Fitting a minibinder to a MarR family regulator

How can a small helical protein grip a surface that mixes greasy side chains with polar and charged ones? Burying nonpolar groups is favorable, but a polar group stripped of water needs a new partner. This is the problem posed by the target, a MarR family winged helix-turn-helix transcriptional regulator from an unclassified Bartonella, at a site spanning helices, strands and loops.

Target sequence: MNKNINPMSSFAISLFRAHQALMDCGEAIANKHDMSAARWKFLGALALAQAPLTVPQIAQDMGLTRQAVQRLADEMNELLYVEVHINPIHKRSKLYSLTRLGEELYNRINDDWLKIAEQLQAKFSPQEVSQSINNLDKFCKAFEDLAK

Starting binder, 93 residues: SDVTPEERAEFEAQMEEARRQRRRIRRLVDELERRGMSPSRLRQFYKQLARLEEFLRQIESAPVTADVPALLKLFFRAADKYERQVLEALAAQ

Predicted starting complex, target first:
């Protein structure tokens, strides 16, 4: 009987399902603020960066194409959530950061997420969460090493 | 494109202040590690620090022009915010 799924295949399937559930949740949260999950993720990339970023840097952080990130940057700049600066090293590669309005928007959306996170904390012990993070870190590291 | 001696001196003073702040922030982030912050969370703090340090290196590498002092002001805004976050994280450890 060869119908037993390898444990690592079962883990990967569960991870894909968890990822989709999180994305659906994120879309629902963002929509309350007239944002998409992609726009929220873009704000987050800038909010957490602790420096202005170029489009290639944002794209790397988000796992999106530079073209998709450029469109998001232009949209968010037009909405006054993002500001553009010259790059002192590479003048053709602009730097982006959040405006005060953009930071406020990110914080409002993030506060909604934190309410959900609090509900999730009631469902898991701190030890369960910590172990899950460690296991995901090991999984990511293993795949990075195998991709060499 | 014409930077007076006074403007250059002020820029250099601000650059030295930025270098001091960067060093202070690095010491604070290293303290998070010494206090046992989780590896996953610590990686995020070091990634943020690396981005801040790279931005400062870019400013240092550029010729002093009217545009560069504005970027240094942006550096201080980002560094001040990040330092507060690191101090809050230290208080929680």
């Amino acid at each position: 009987m060869n119908k037993n799924i390898n444990p690592m295949s079962s883990f990967a399937i569960s991870l894909f399902r968890a990822h989709q559930a999180l994305m659906d949740c994120g879309e629902a949260i963002a929509n309350k603020h007239d944002m998409s999950a992609a726009r929220w993720k873009f704000l987050g990339a800038l909010a957490l960066a602790q420096a202005p970023l170029t489009v290639p840097q944002i794209a790397q952080d988000m796992g999106l194409t530079r073209q998709a990130v450029q469109r998001l940057a232009d949209e968010m700049n037009e909405l006054l959530y993002v500001e553009v600066h010259i790059n002192p090293i590479h003048k053709r590669s602009k730097l982006y950061s959040l405006t005060r309005l953009g930071e406020e928007l990110y914080n409002r959306i993030n506060d909604d997420w934190l309410k959900i996170a609090e509900q999730l904390q009631a469902k898991f012990s701190p030890q369960e969460v910590s172990q899950s993070i460690n296991n995901l870190d090991k999984f990511c590291k293993a795949f990075e090493d195998l991709a060499k | 494109s014409d930077v007076t001696p006074e403007e250059r001196a002020e820029f250099e003073a601000q650059m030295e202040e930025a270098r001091r702040q960067r060093r202070r922030i690095r010491r604070l982030v290293d303290e998070l590690e010494r206090r046992g912050m989780s590896p996953s969370r610590l990686r995020q703090f070091y990634k943020q620090l690396a981005r801040l340090e790279e931005f400062l290196r870019q400013i240092e590498s550029a010729p002093v022009t009217a545009d560069v002092p504005a970027l240094l002001k942006l550096f201080f805004r980002a560094a001040d915010k990040y330092e507060r976050q690191v101090l809050e994280a230290l208080a929680a450890q």

All structures and binding effects here are computed, not measured, and may be mistaken. Each trial mutates the binder and is compared with the current lead, the best design so far.

1. Q: What happens on changing Tyr82 to Pro in helix 3? A: The mutation is predicted to destabilize the complex severely. Tyr82 rests against target Gln50, whereas the proline variant cannot be placed reliably. Proline removes the aromatic ring and lacks a backbone NH, so it probably disturbs the helix too.

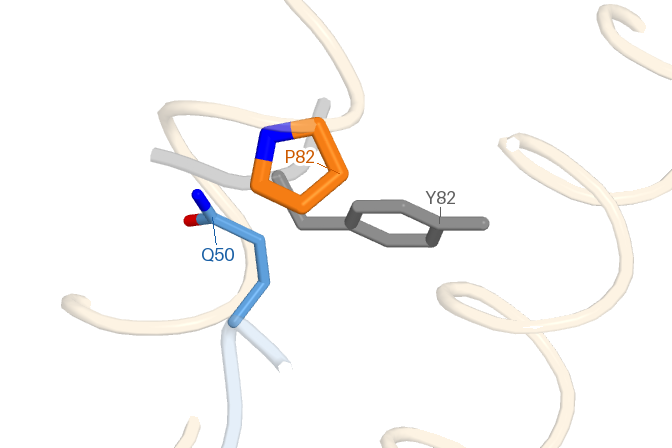
Tyr82 to Pro near target Gln50, with the old side chain gray, the new one orange and target residues blue. Dashes in these pictures mark polar contacts in a single prediction; a bond that most other predictions lack is treated as absent in the text.

2. Q: How does Gln58 to Arg fare in helix 2? A: It is predicted to impair binding greatly. Gln58 lies against target Ile89, and with arginine the binder's position becomes uncertain. A long, charged side chain may suit this nonpolar stretch of loop poorly.

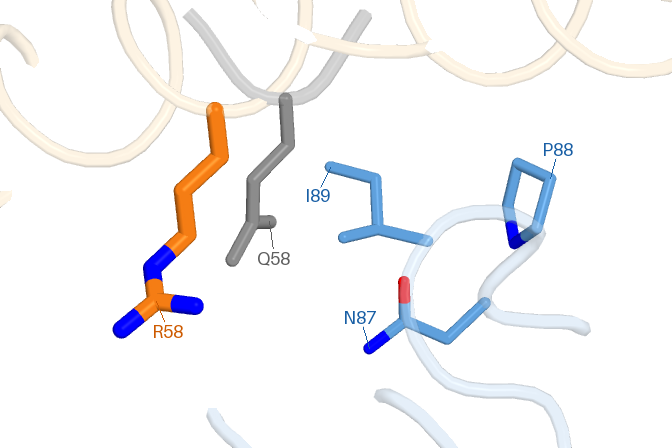
Gln58 to Arg near target Asn87, Pro88 and Ile89.

3. Q: What about Gln58 to Ile, with Asp67 to Glu in helix 3? A: The pair is predicted to improve binding and becomes the current lead. Ile58 keeps the contact with target Ile89 and adds target Pro88, a plausible match of nonpolar surfaces. Binder residue 67 only grazes target Ile86 before and after, while binder Glu54 gains a hydrogen bond to target Gln57. Neither mutation can be credited separately.

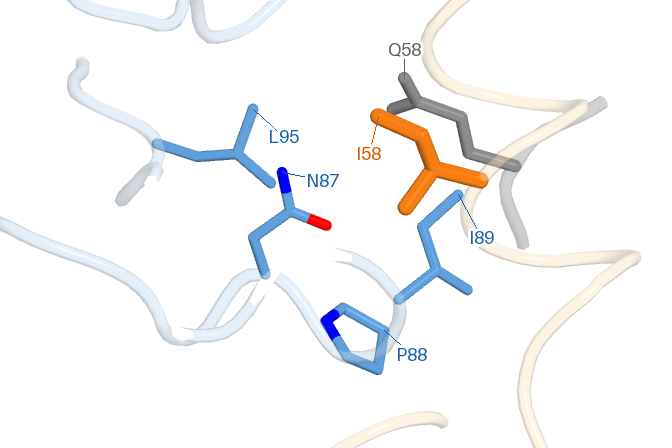
Gln58 to Ile near target Asn87, Pro88, Ile89 and Leu95.

4. Q: Does Lys81 to Arg in helix 3 matter? A: Predicted binding is essentially unchanged, so lysine stays. In the current lead, Lys81 just brushes target Ala47 and Gln50, while Arg81 forms a salt bridge with target Glu103. Competition from water may leave that pairing with little net value.

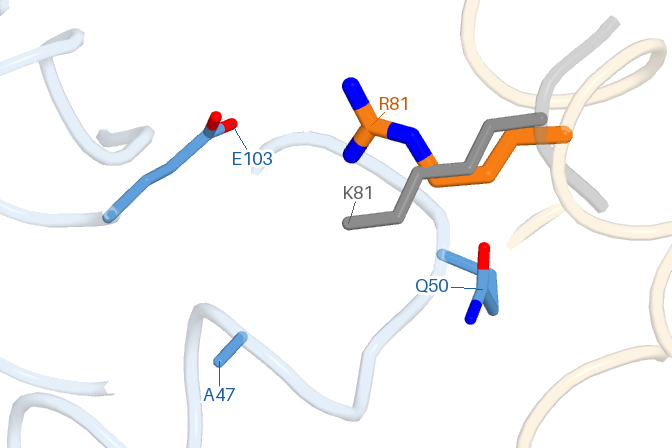
Lys81 to Arg near target Ala47, Gln50 and Glu103.

5. Q: What follows from Ala62 to Tyr, in the loop after helix 2? A: The variant is far inferior by the score. Tyr62 keeps alanine's contact with target Pro88 and hydrogen-bonds to the backbone of target Ile86, and binder Ala78 and Lys81 gain contacts. However, binder Arg43, Gln48 and Leu71 lose their links to target Asp137, Leu48 and Pro88, respectively. The ring appears to shift the whole binder.

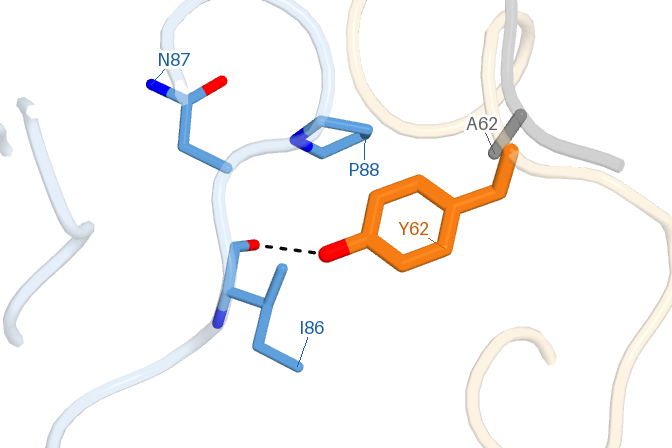
Ala62 to Tyr near target Ile86, Asn87 and Pro88, with the old binder overlaid on the new pose.

6. Q: What do Lys47 to Ser and Phe55 to Leu do together in helix 2? A: They are predicted to destabilize the complex greatly. Lys47 makes a salt bridge with target Asp61, and Phe55 nestles against target Ala51, Pro52 and Leu95. With both shortened, no dependable arrangement emerges, and this trial cannot divide the blame.

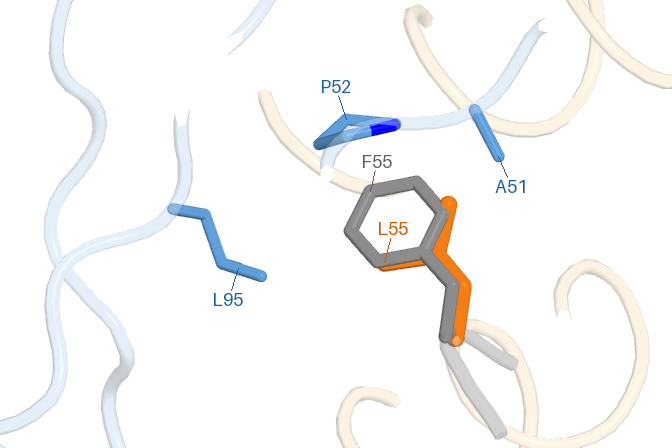
Phe55 to Leu near target Ala51, Pro52 and Leu95.

7. Q: How does the binder respond to Glu54 to His plus Ile58 to Trp, both in helix 2? A: Binding is predicted to suffer. His54 gives up glutamate's hydrogen bond to target Gln57 and finds no steady partner. Trp58 keeps target Ile89 but exchanges Pro88 for Asn87 and Leu95, while binder Arg51 and Phe55 lose contact with target Gln57 and Leu95, respectively. Either the lost bond or crowding by tryptophan could be responsible.

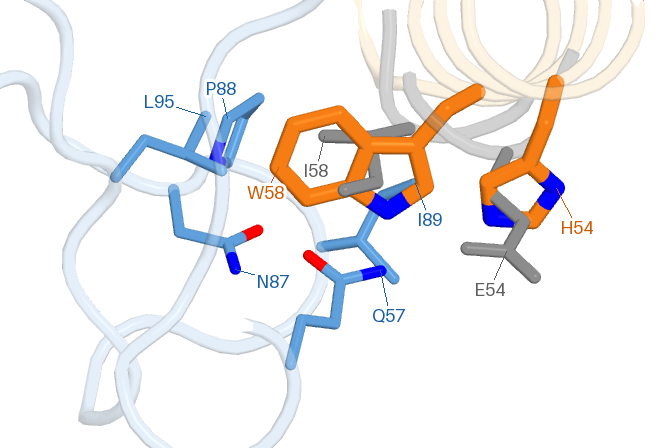
Ile58 to Trp and Glu54 to His near target Gln57, Pro88, Ile89 and Leu95.

8. Q: And Glu54 to Tyr by itself? A: This design is inferior by the score. Tyr54 only skims target Gln57 and His90, and the salt bridge from binder Arg43 to target Asp137 disappears. Glutamate's hydrogen bond to Gln57 may help hold the binder in register.

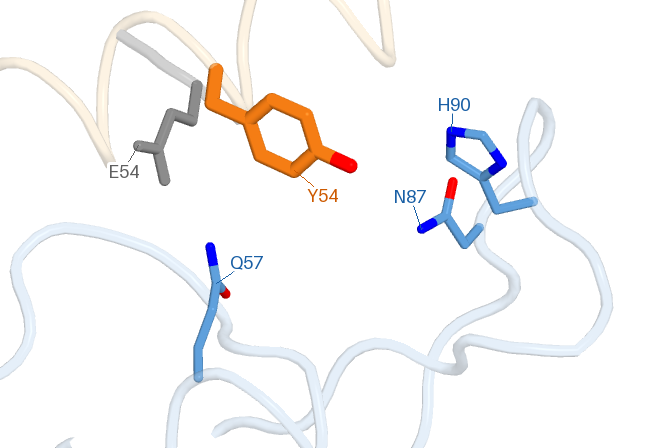
Glu54 to Tyr near target Gln57, Asn87 and His90.

9. Q: What comes of Phe55 to Val with Ile58 to Phe? A: The combination is predicted to impair binding severely. The old side chains cover target Ala51, Pro52, Leu95, Pro88 and Ile89, but the variant has no trustworthy placement. Moving the ring one helical turn along evidently fails to compensate, though the two effects cannot be separated.

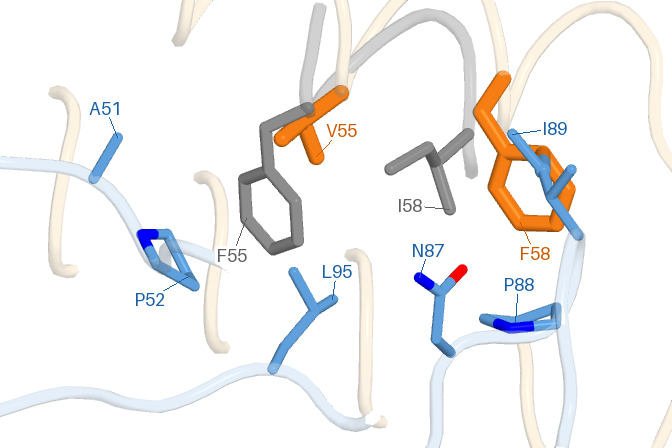
Ile58 to Phe and Phe55 to Val near target Ala51, Pro52, Pro88, Ile89 and Leu95.

10. Q: What does Phe55 to Leu do alone? A: It is predicted to destabilize the complex sharply, again leaving the binder's position unresolved. This mutation is therefore enough to account for trial 6, and the value of Lys47 remains unknown. Leucine is nonpolar, but probably lacks the broad face needed to span target Ala51, Pro52 and Leu95.

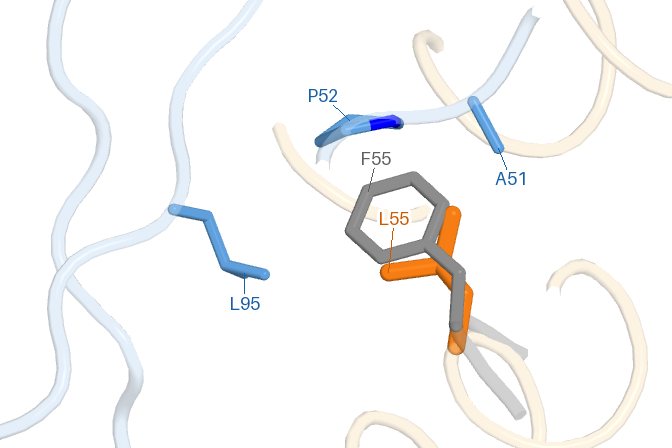
Phe55 to Leu near target Ala51, Pro52 and Leu95.

11. Q: How does Ala62 to Phe compare with the current lead? A: It is far inferior by the score. Phe62 meets target Ile86 and Asn87 instead of Pro88, and binder Ile58 and Leu71 also lose that proline. Binder Arg51 gains a hydrogen bond to the backbone of target Gln57. Since tyrosine and phenylalanine both fare badly here, bulk is the likely cause.

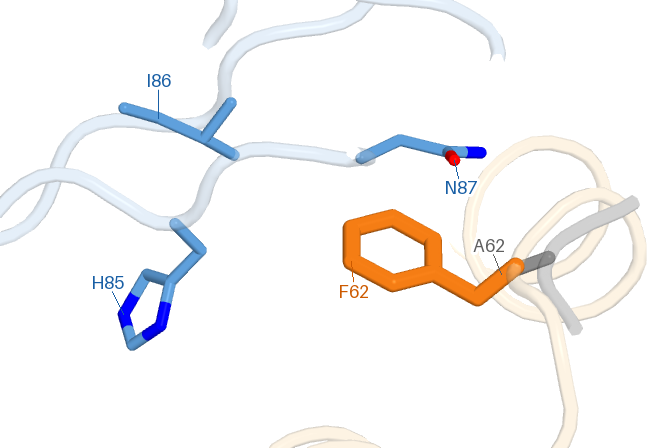
Ala62 to Phe near target His85, Ile86 and Asn87, with the old binder overlaid on the new pose.

12. Q: What is the effect of Phe55 to Lys? A: A large impairment of binding is predicted, and the complex cannot be modelled with confidence. Lysine offers a flexible, charged chain where the ring meets target Ala51, Pro52 and Leu95. Together with the leucine result, this suggests that both shape and nonpolar character matter.

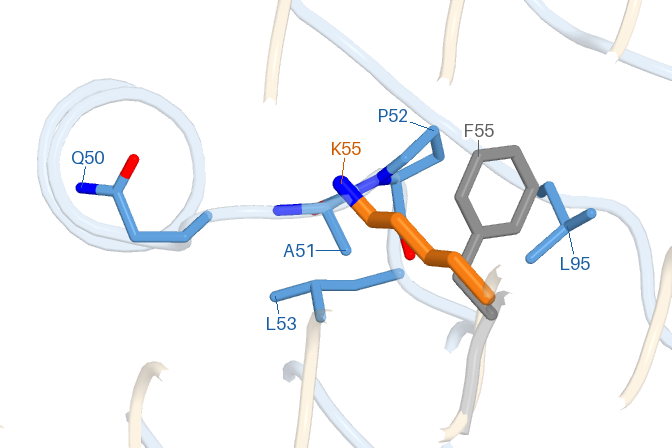
Phe55 to Lys near target Ala51, Pro52 and Leu95, with the variant overlaid on the earlier design's pose.

13. Q: What if Glu54 to Tyr is joined by Leu74 to Arg in helix 3? A: The result is far inferior by the score. Arg74 trades leucine's packing against target Pro52 and His85 for a salt bridge to target Glu83 and a hydrogen bond to target Ser97. Tyr54 leaves target Gln57, hydrogen-bonds to target Asn87 and His90, and touches target Ile89. Among other shifts, binder Arg43 switches from target Asp137 to Glu144, and binder Gln48 and Phe55 lose target Leu48 and Leu95. The drop exceeds that of Tyr54 alone, suggesting that arginine's polar links do not repay the lost packing.

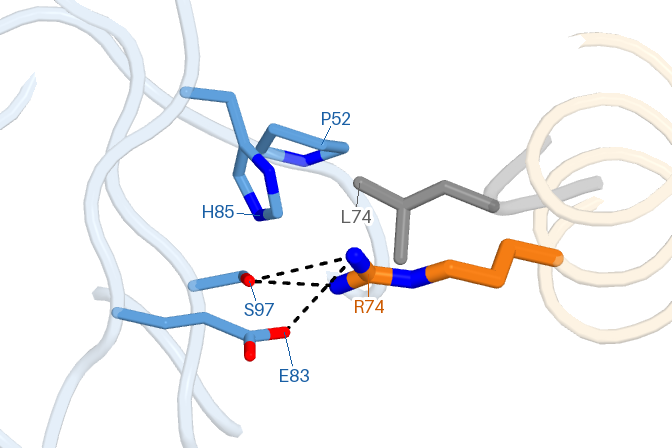
Leu74 to Arg near target Pro52, Glu83, His85 and Ser97.

14. Q: How do Glu54 to Asp and Leu74 to Glu perform? A: Together they are predicted to impair binding. The shorter Asp54 hardly reaches target Gln57, losing the hydrogen bond. Glu74 keeps target His85 but loses Pro52, and it sits near the negative charge of target Glu83. Either mutation could contribute.

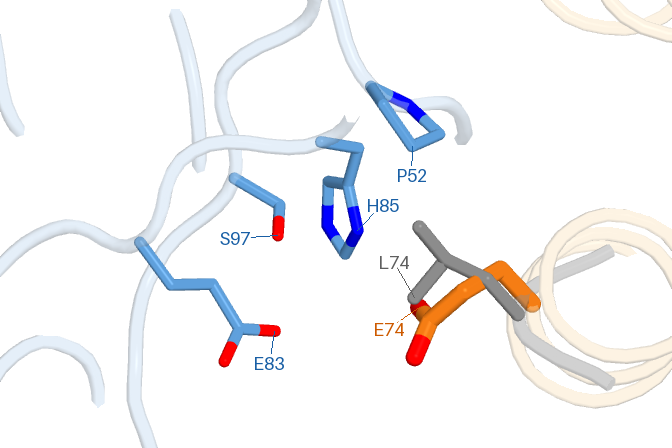
Leu74 to Glu near target Pro52, Glu83, His85 and Ser97.

15. Q: What does Ala78 to Phe do in helix 3? A: It is predicted to stabilize the complex and is carried forward into the current lead. Alanine makes only glancing contact with target Gln50 and Ala51, whereas the ring lies against both, plus target Pro52 and Ser97. Binder Phe55 gives up target Ala51, but filling apparently vacant space seems to outweigh that loss.

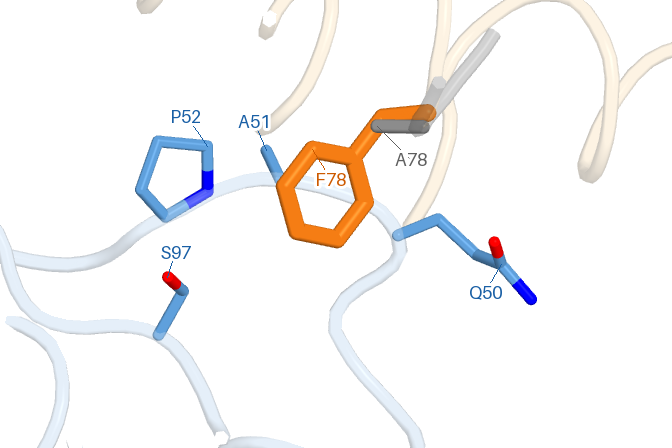
Ala78 to Phe near target Gln50, Ala51, Pro52 and Ser97.

16. Q: What about Ser40 to His in helix 2? A: The score is about level, so serine stays. Ser40 grazes target Ile133 and Asp137, while His40 settles against Ile133 and binder Val68 gains target Pro88. These extra contacts do not explain the flat result.

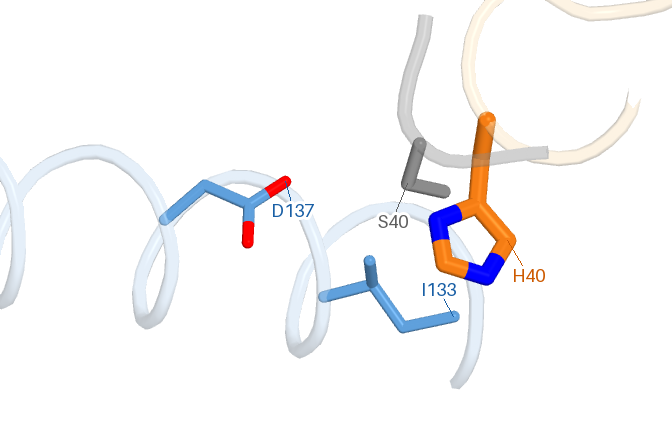
Ser40 to His near target Ile133 and Asp137.

17. Q: And Ser40 to His with Ser61 to Arg, also in helix 2? A: Predicted binding holds steady, and neither mutation is kept. His40 again meets target Ile133, and Arg61 leans on target Ile89, which serine scarcely reaches. Both positions may be too peripheral to matter much.

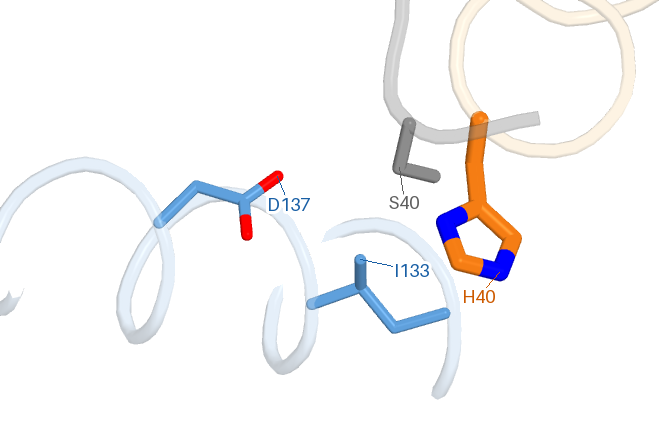
Ser40 to His near target Ile133 and Asp137.

18. Q: How does Lys81 to Arg behave with Phe78 in place? A: It makes no appreciable predicted difference, and the current lead stands. Arg81 again pairs with target Glu103, where lysine only brushes that residue and target Gln50. As in trial 4, an added salt bridge need not mean a better design.

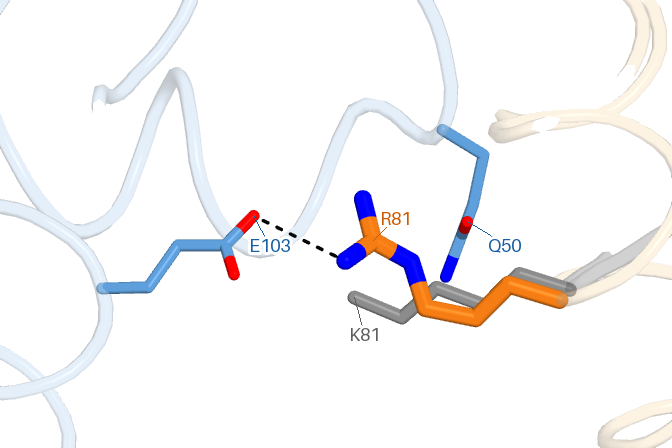
Lys81 to Arg near target Gln50 and Glu103.

The best design overall carries Gln58 to Ile, Asp67 to Glu and Ala78 to Phe. It is far superior to the start by the score, and its interface is predicted with confidence.

Final binder: SDVTPEERAEFEAQMEEARRQRRRIRRLVDELERRGMSPSRLRQFYKQLARLEEFLRIIESAPVTAEVPALLKLFFRFADKYERQVLEALAAQ

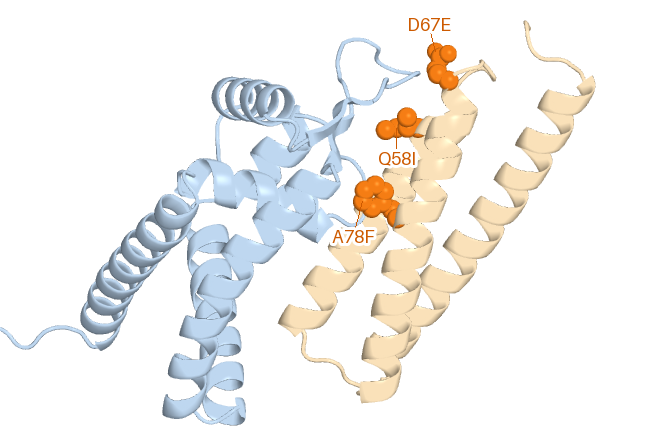
The final complex, with the target pale blue, the binder pale orange and side chains that differ from the start as orange spheres.

What does this target want? The predictions favor well-fitted nonpolar cover of two loops. Around target Pro52, they favor phenylalanine at binder positions 55 and 78, with Leu74 alongside and Tyr82 against target Gln50. Around target Pro88 and Ile89, they favor a small residue at binder position 62 and, on evidence from paired mutations, isoleucine at 58, with Leu71 nearby.

Polar contacts complete the modelled interface. Binder Glu54, whose carboxylate reaches target Gln57, is favored over tyrosine. Binder Arg43 pairs with target Asp137, binder Lys47 and Arg51 with target Asp61, and binder Gln48 and Gln85 hydrogen-bond to the target's Leu48 backbone and Gln50, though none of these five is tested alone.

The predictions argue against leucine or lysine at binder position 55, arginine at 58, aromatic rings at 62, proline at 82 and, less certainly, either charge at 74. Extra contacts from binder positions 40, 61 and 81 bring no clear predicted gain.